The target was an XRE family transcriptional regulator from Bacillota, or possibly one domain of it. The site spanned helices and adjoining loops, where aromatic and aliphatic side chains lay among charged ones.

Target sequence: MYNNLEAEIARKKIKKPDIAEKIGRTYNTLNLKISGKYPFTYDEALIIHESFFPECDFKELFKKSDLKNVS

Starting nanobody (VHH): EVQLVESGGGVVQPGGSLRLSCAASGFTLGNYLMYWYRQAAGIERELIASIFFNGITKYVDSVKGRFTISRDNSENTMYLQMNSLRAEDTGLYYCAKPRVDTVEEALRGDPGDYWGQGTLVTVSS

In silico complex, binder last:
């Protein structure tokens, strides 16, 4: 789970469909990547950082939570 | 094994054009972020152009409008079209590929990039 990425999306009111379009993925695939079920490629992460969050520290933005998902 | 081989360098006059090639083996070039760097004598290597897997391109200001990065996935080859060349464009040109595949790998440590041997471009009258 990429908690910092979710927080910045919410804080800047960025629409997840816009992020998905920018990296060439579906909205559903993007949500699976953000939840940690599917990996982000390095390429995808750089596109997201440069396009939507250039002011954020890249390593902090993509820091993965140590907490396991509750399902 | 990942290998990158640059070619197409040479001597040209100011205002001239060259097209550099980066032949890749050991991976599918079109699936990855790829870079062009250049290095003038006595200076650190400078990133000048990038192409992302989805085809988005980026350029430094000094080459924007003059250089065009592209690729031919059927030939597994990346190109740099250099137009309106200037003396300050003289240098050794490298293509590069990041060694990591995922963001998690990148954050664990940076193992660096794969590099080619470089191809020399000389712009002189």
């Amino acid at each position: 789970m990429y908690n910092n990425l979710e927080a910045e999306i919410a804080r800047k009111k960025i629409k997840k469909p816009d992020i998905a379009e920018k990296i060439g993925r579906t909205y559903n695939t993007l949500n699976l990547k953000i939840s940690g079920k599917y990996p982000f490629t390095y390429d995808e992460a750089l596109i997201i950082h440069e396009s939507f969050f250039p002011e954020c520290d890249f390593k902090e933005l993509f820091k993965k939570s140590d907490l396991k998902n509750v399902s | 094994e990942v290998q990158l081989v640059e070619s197409g360098g040479g001597v040209v006059q100011p205002g001239g054009s060259l097209r550099l090639s980066c032949a890749a083996s050991g991976f599918t070039l079109g699936n990855y972020l790829m870079y062009w760097y250049r290095q003038a004598a006595g200076i650190e290597r400078e990133l000048i152009a990038s192409i992302f897997f989805n085809g988005i391109t980026k350029y430094v200001d000094s080459v924007k409008g003059r250089f065009t990065i592209s690729r031919d996935n059927s030939e597994n080859t990346m190109y740099l079209q250099m137009n309106s060349l200037r003396a300050e464009d003289t240098g050794l040109y490298y293509c590069a590929k990041p060694r990591v595949d995922t963001v998690e790998e990148a954050l664990r440590g940076d193992p660096g990039d794969y590099w080619g041997q470089g191809t020399l471009v000389t712009v002189s009258s």

All structures and effects here were computed rather than measured, with each outcome drawn from a comparison of predicted interfaces. Numbering is sequential along each chain, not by an antibody scheme.

Initially, the binder's CDR1 and CDR2 loops covered the target's D43, I47 and E50, while CDR3 ran past Y42 to a hydrophobic patch around F58 and F62. Each candidate was made from the best design so far and compared with it.

## Candidate 1: CDR1 and CDR3

L33→N/A106→V was predicted to be very harmful. The binder's L33 had packed against the target's D43 and hydrogen-bonded to it through the backbone, while A106 rested on the target's Y42. The mutant could not be placed reliably, and the effects of a more polar residue 33 and a bulkier residue 106 could not be separated.

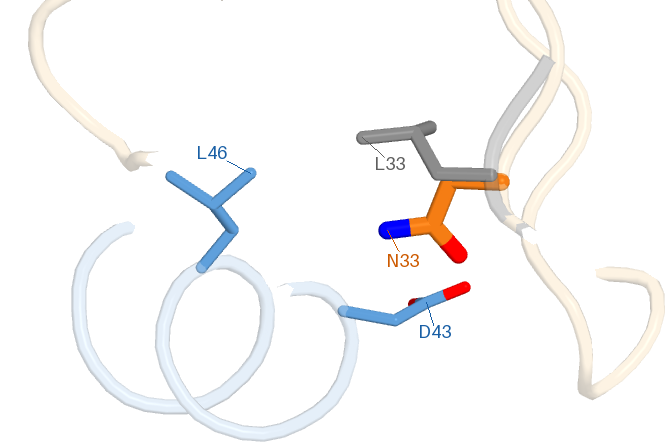
L33→N overlaid on the earlier pose near target D43 and L46, with the old side chain gray, the new one orange and target residues blue. Dashes in these pictures mark polar contacts in a single prediction; some don't hold up in repeat predictions, and the text doesn't count them.

## Candidate 2: A ring in CDR2

F52→I was predicted to be harmful. The binder's phenylalanine had lain across the target's D43, L46 and I47, and no dependable pose emerged without it. Isoleucine is also hydrophobic, but its branched shape probably covered this helix less well than a broad ring.

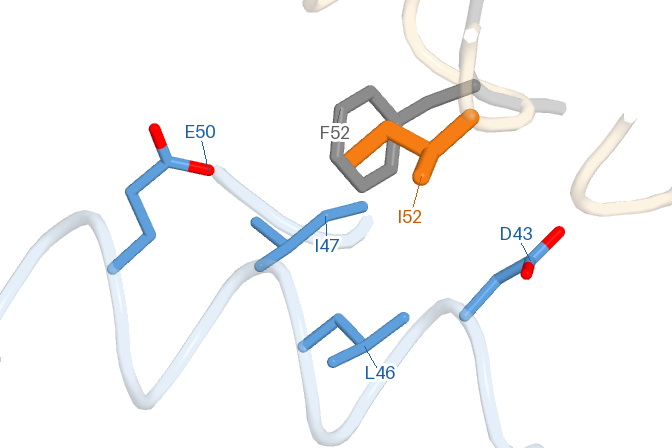
F52→I beside target D43, L46, I47 and E50.

## Candidate 3: Size and charge

The prediction for L33→F/D101→E/T102→L/L107→K was severely damaging, and the binding mode became uncertain. The binder's L107 had nestled against the target's F58, K59 and F62. Lysine would bring a positive charge to this oily patch, next to another lysine, although the other mutations may have contributed.

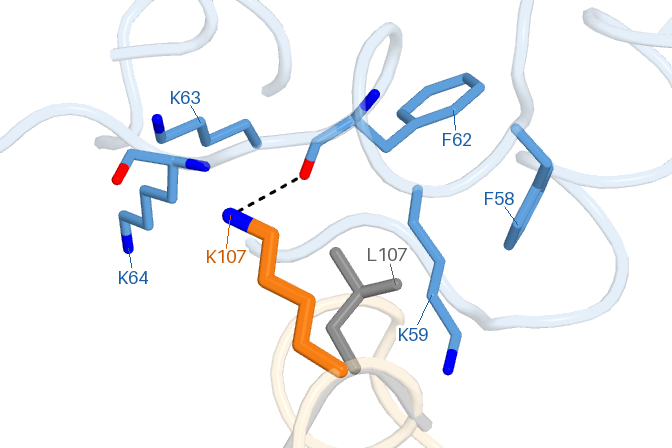
L107→K among target F58, K59, F62, K63 and K64.

## Candidate 4: Asparagines at 56 and 100

Together, I56→N/V100→N were predicted to be damaging. In CDR2, I56 had only grazed the target's K22, whereas V100 in CDR3 leaned on its Y42. Amides generally need hydrogen-bond partners to repay lost hydrophobic contact, and there was no trustworthy pose to show whether these found any.

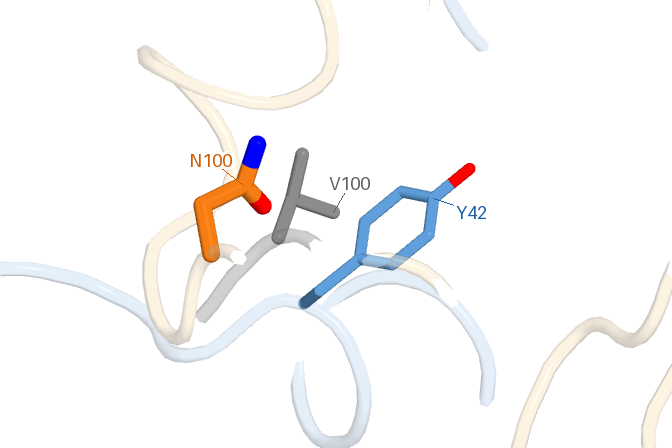
V100→N next to target Y42.

## Candidate 5: Aromatic exchanges

Y35→I/F53→N/V100→Y/T102→N was predicted to be highly harmful. The binder's Y35 and T102 had been peripheral, but V100 had met the target's Y42, and F53 had covered its D43, E44 and I47. Losing the F53 ring was one plausible cause, though the new complex was too uncertain to tell. The starting design stayed in place.

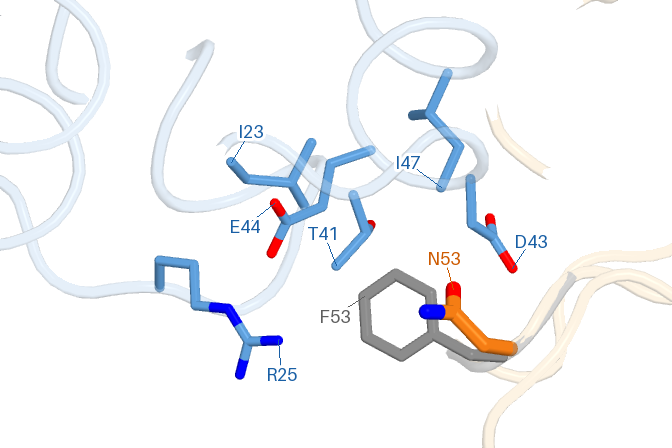
F53→N overlaid on the earlier pose, near target I23, D43, E44 and I47.

## Candidate 6: Positions 33 and 98

L33→N/P98→Y was predicted to be helpful, and became the best design so far. The binder's N33 kept leucine's contacts with the target's D43 and added a hydrogen bond to that residue's backbone. In CDR3, proline had touched the target's Y42, while the larger tyrosine reached L46 too. Packing also spread elsewhere, with the binder's F52, F53 and V103 picking up the target's E50, I23 and Y42, respectively.

L33→N had also appeared in candidate 1, so the accompanying mutation evidently mattered. Neither change here could take sole credit.

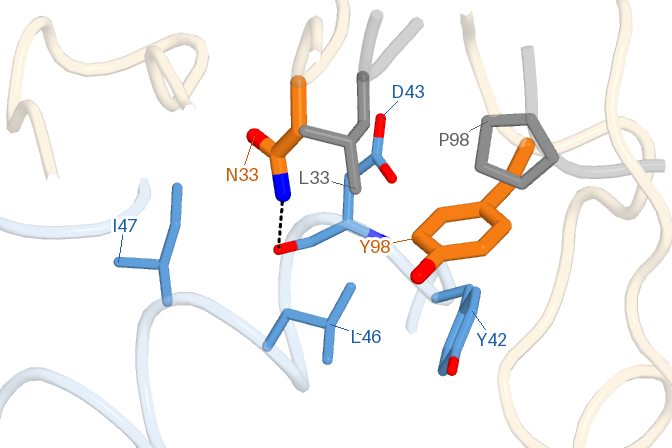
L33→N/P98→Y with target Y42, D43, L46 and I47.

## Candidate 7: Positions 102 and 107

T102→H/L107→I came out as strongly damaging in the prediction, with no reliable placement. Histidine added bulk where the binder had skimmed the target from P39 to Y42. Isoleucine moved the branch point of the side chain facing the target's F58 and F62. Either could have spoiled the fit.

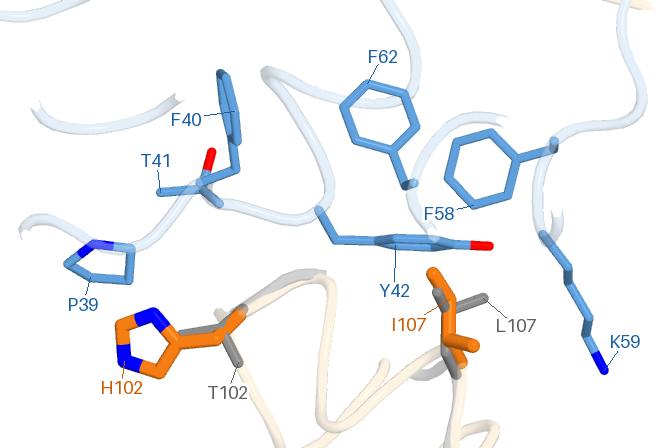
T102→H/L107→I near target P39, F40, Y42, F58 and F62.

## Candidate 8: A longer acid

On its own, D101→E was predicted to be advantageous, and it was carried forward. Both versions of this CDR3 residue made the same backbone-to-backbone hydrogen bond with the target's Y42. Glutamate keeps the charge and reaches one carbon farther, but the contacts did not explain the gain.

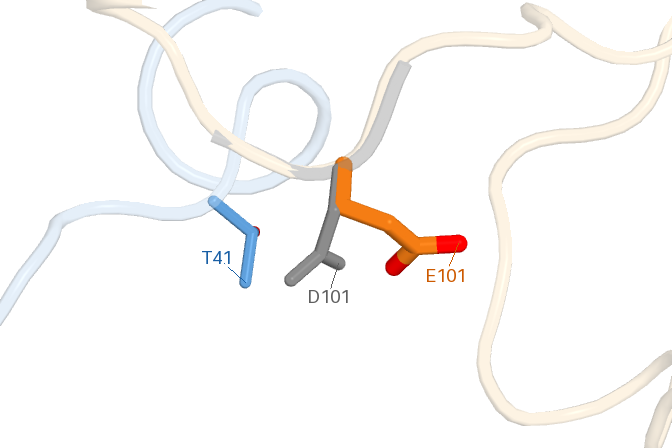
D101→E beside target T41.

## Candidate 9: A charge at 102

T102→D was predicted to be harmful. Like threonine, the aspartate only brushed the target near F40 and Y42. The binder's E104 gained a hydrogen bond to the target's Y2, but V100 lost its packing against Y42, as did V103 against F62. Those neighboring losses may have outweighed the new bond.

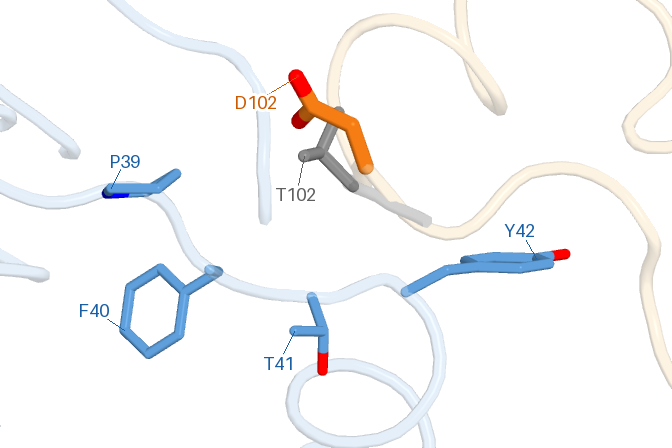
T102→D alongside target P39, F40, T41 and Y42.

## Candidate 10: Glycine at 107

The single mutation L107→G was predicted to be severely harmful, and left no convincing pose. It removed the binder side chain that had covered the target's F58, K59 and F62. Lost hydrophobic burial was the likely reason, perhaps compounded by a more flexible CDR3.

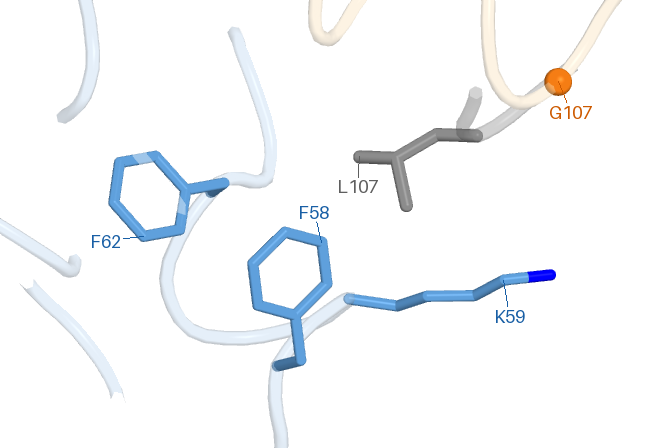
L107→G facing target F58, K59 and F62.

## Candidate 11: CDR2 and CDR3

I56→N/V100→N/T102→D/D113→L was predicted to be advantageous, and all four mutations entered the best design so far. Where valine had rested on the target's Y42, N100 hydrogen-bonded to T41 and to the backbone of Y42 and D43, and packed against D43. A small amide suits the start of a helix, where backbone groups often lack partners.

The binder's D102 now sat against the target's P39, and E104 bonded to the target's Y2. Residue 56 went from packing against the target's K22 to grazing it, while residue 113 had no lasting target contact before or after.

The first three mutations had been predicted to be harmful in candidates 4 and 9. Their combination, the mutations already adopted or an indirect effect of L113 may have let CDR3 settle differently.

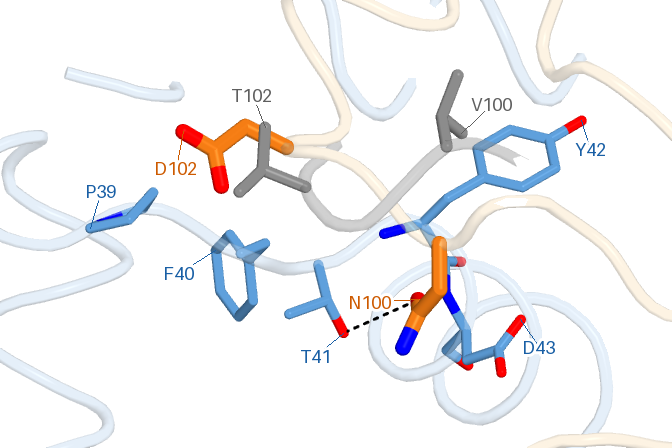
V100→N/T102→D near target P39 through D43, with the old binder overlaid on the new pose.

## Candidate 12: Position 33 and the middle of CDR3

N33→S/N100→A/E101→D/D102→T was predicted to be very damaging. The binder's S33 still hydrogen-bonded to the target's D43 but no longer packed there, and A100 lost the bonds to the target's T41, Y42 and D43. Residues 101 and 102 kept their contacts, while F53, N54 and V103 each lost some. Removing the amides probably loosened the interface, though undoing E101 may also have cost something.

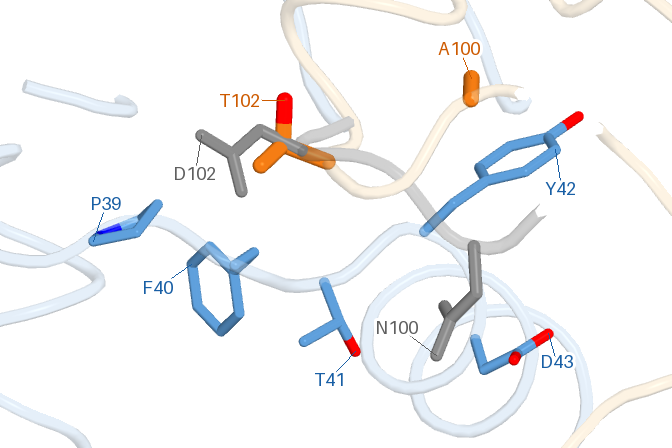
N100→A/D102→T beside target P39 through D43.

## Candidate 13: Histidine at 33

By itself, N33→H was predicted to be highly harmful. The binder's asparagine had fitted closely against the target's D43, and the mutant had no well-defined pose. Histidine can hydrogen-bond too, but its ring may have been too bulky or presented its polar atoms at unsuitable angles.

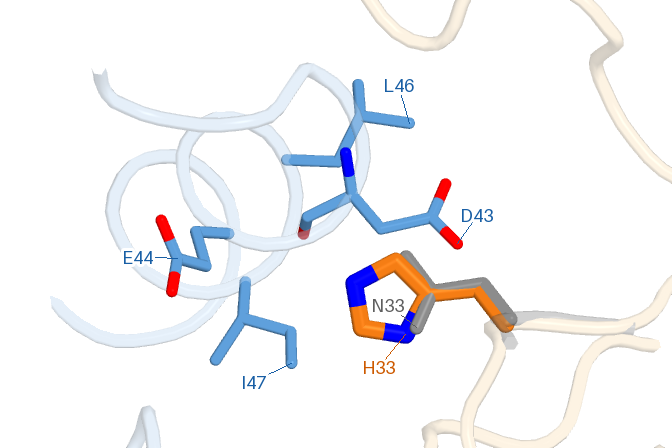
N33→H overlaid on the earlier pose, near target D43, E44, L46 and I47.

## Candidate 14: Alanine and three original residues

For N33→A/Y98→P/E101→D/D102→T, the predicted effect was strongly damaging. The binder gave up the amide facing the target's D43 and the ring reaching its L46, along with the changes adopted at 101 and 102. Without a credible complex, the blame could not be divided.

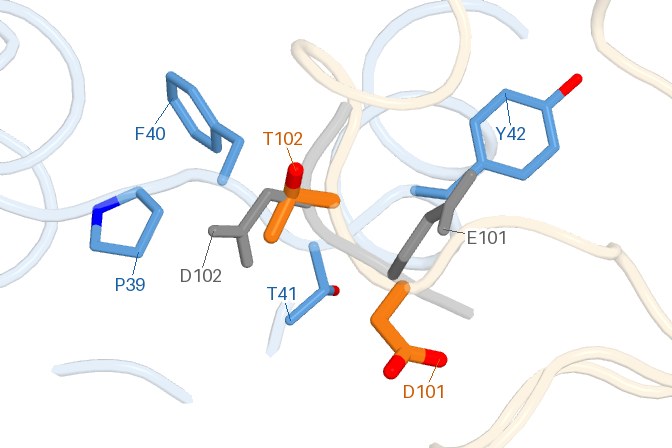
E101→D/D102→T along target P39, F40, T41 and Y42.

## Candidate 15: Aspartate at 33

N33→D was predicted to be very harmful, leaving the binder's position unresolved. Aspartate has nearly the shape of asparagine, but exchanges a hydrogen-bond donor for a negative charge. Repulsion from the target's acidic D43 was a likely explanation.

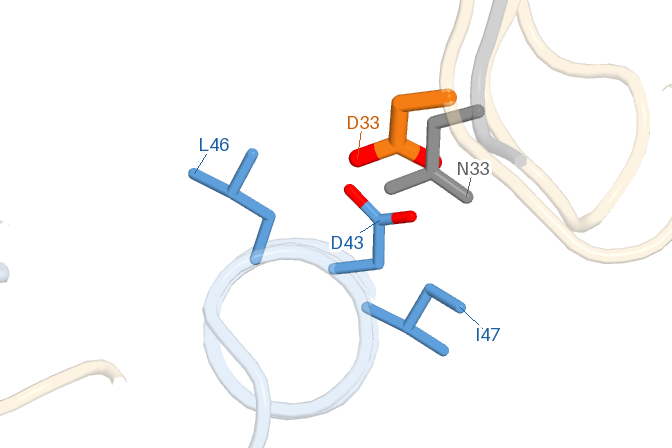
N33→D next to target D43, L46 and I47.

## Candidate 16: Positions 98 and 100

The pair Y98→P/N100→I was predicted to be severely damaging, and yielded no secure pose. Proline at binder position 98 had earlier fallen short of the target's L46, and an isoleucine side chain cannot make asparagine's hydrogen bonds around the target's T41. Both losses may have counted.

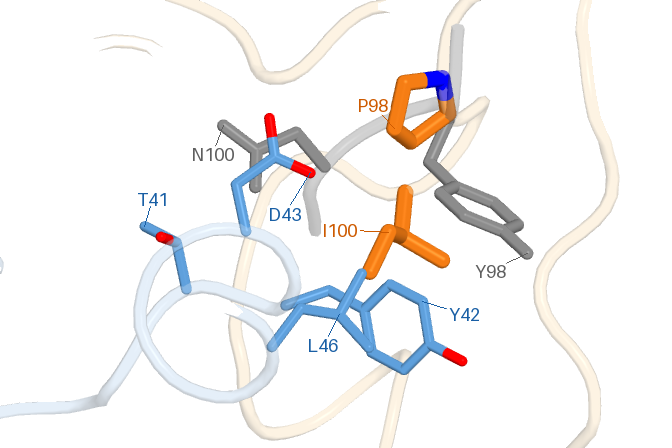
Y98→P/N100→I overlaid on the earlier pose, with target T41, Y42, D43 and L46.

## Candidate 17: Larger residues in CDR3

A106→V/G112→H was predicted to be harmful. The binder's V106 still touched the target's Y42, and residue 112 still made no steady contact. However, N100 lost its hydrogen bonds to the target's T41, Y42 and D43, suggesting that added bulk shifted the loop. As in candidate 1, A106→V was not tested alone.

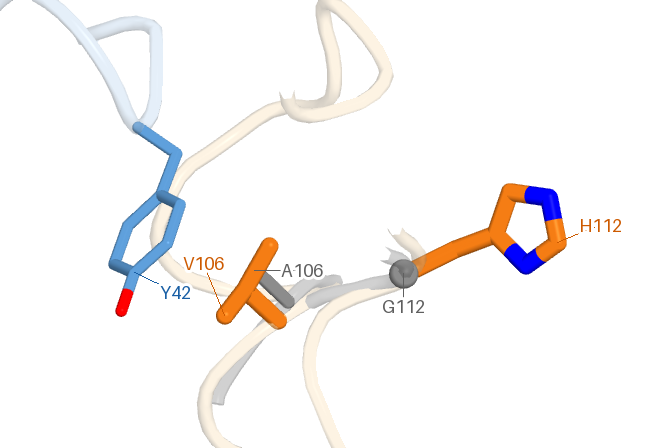
A106→V/G112→H with target Y42.

## Candidate 18: Around the target's Y42 and D43

N33→I/Y98→I/N100→D/E101→T was predicted to be highly damaging, and the binder could not be positioned with confidence. The isoleucines replaced an amide and a ring that had engaged the target's Y42, D43 and L46. D100 would also put an acid near the target's D43, so several causes were plausible.

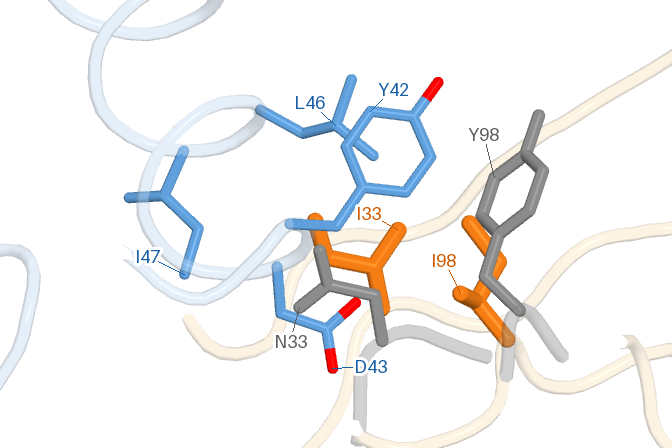
N33→I/Y98→I near target Y42, D43, L46 and I47.

## The final design and what the target favors

Candidate 11 was the overall best, with a confidently modelled interface predicted to be far better than the starting one. It carried L33→N/I56→N/P98→Y/V100→N/D101→E/T102→D/D113→L.

Final sequence: EVQLVESGGGVVQPGGSLRLSCAASGFTLGNYNMYWYRQAAGIERELIASIFFNGNTKYVDSVKGRFTISRDNSENTMYLQMNSLRAEDTGLYYCAKYRNEDVEEALRGDPGLYWGQGTLVTVSS

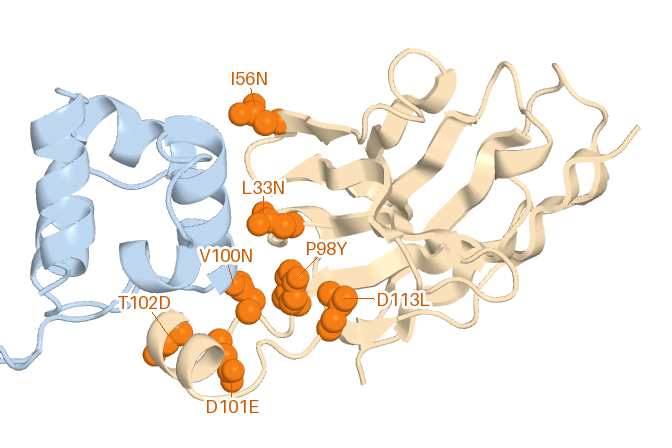
The final complex, with the target pale blue, the binder pale orange and side chains that differ from the start as orange spheres.

The predictions favored a polar center flanked by hydrophobic packing. At the center, small neutral amides at binder positions 33 and 100 hydrogen-bonded to the target's T41 to D43 stretch. Aromatic rings at 52, 53 and 98 covered the target helix from Y42 to E50, while V103 and L107 met its F58 and F62 patch.

Backbone bonds from binder residues 101 and 103 held CDR3 against the target's Y42 and F40, with glutamate preferred to aspartate at 101. At the edges, the binder's K58 and E104 formed salt bridges with the target's E50 and K64, though neither was varied.

The clearest things to avoid were aspartate or histidine at 33, isoleucine in place of the ring at 52, and glycine at 107. Combined mutations also argued, less directly, for keeping tyrosine at 98, asparagine at 100, a small residue at 106 and leucine itself at 107.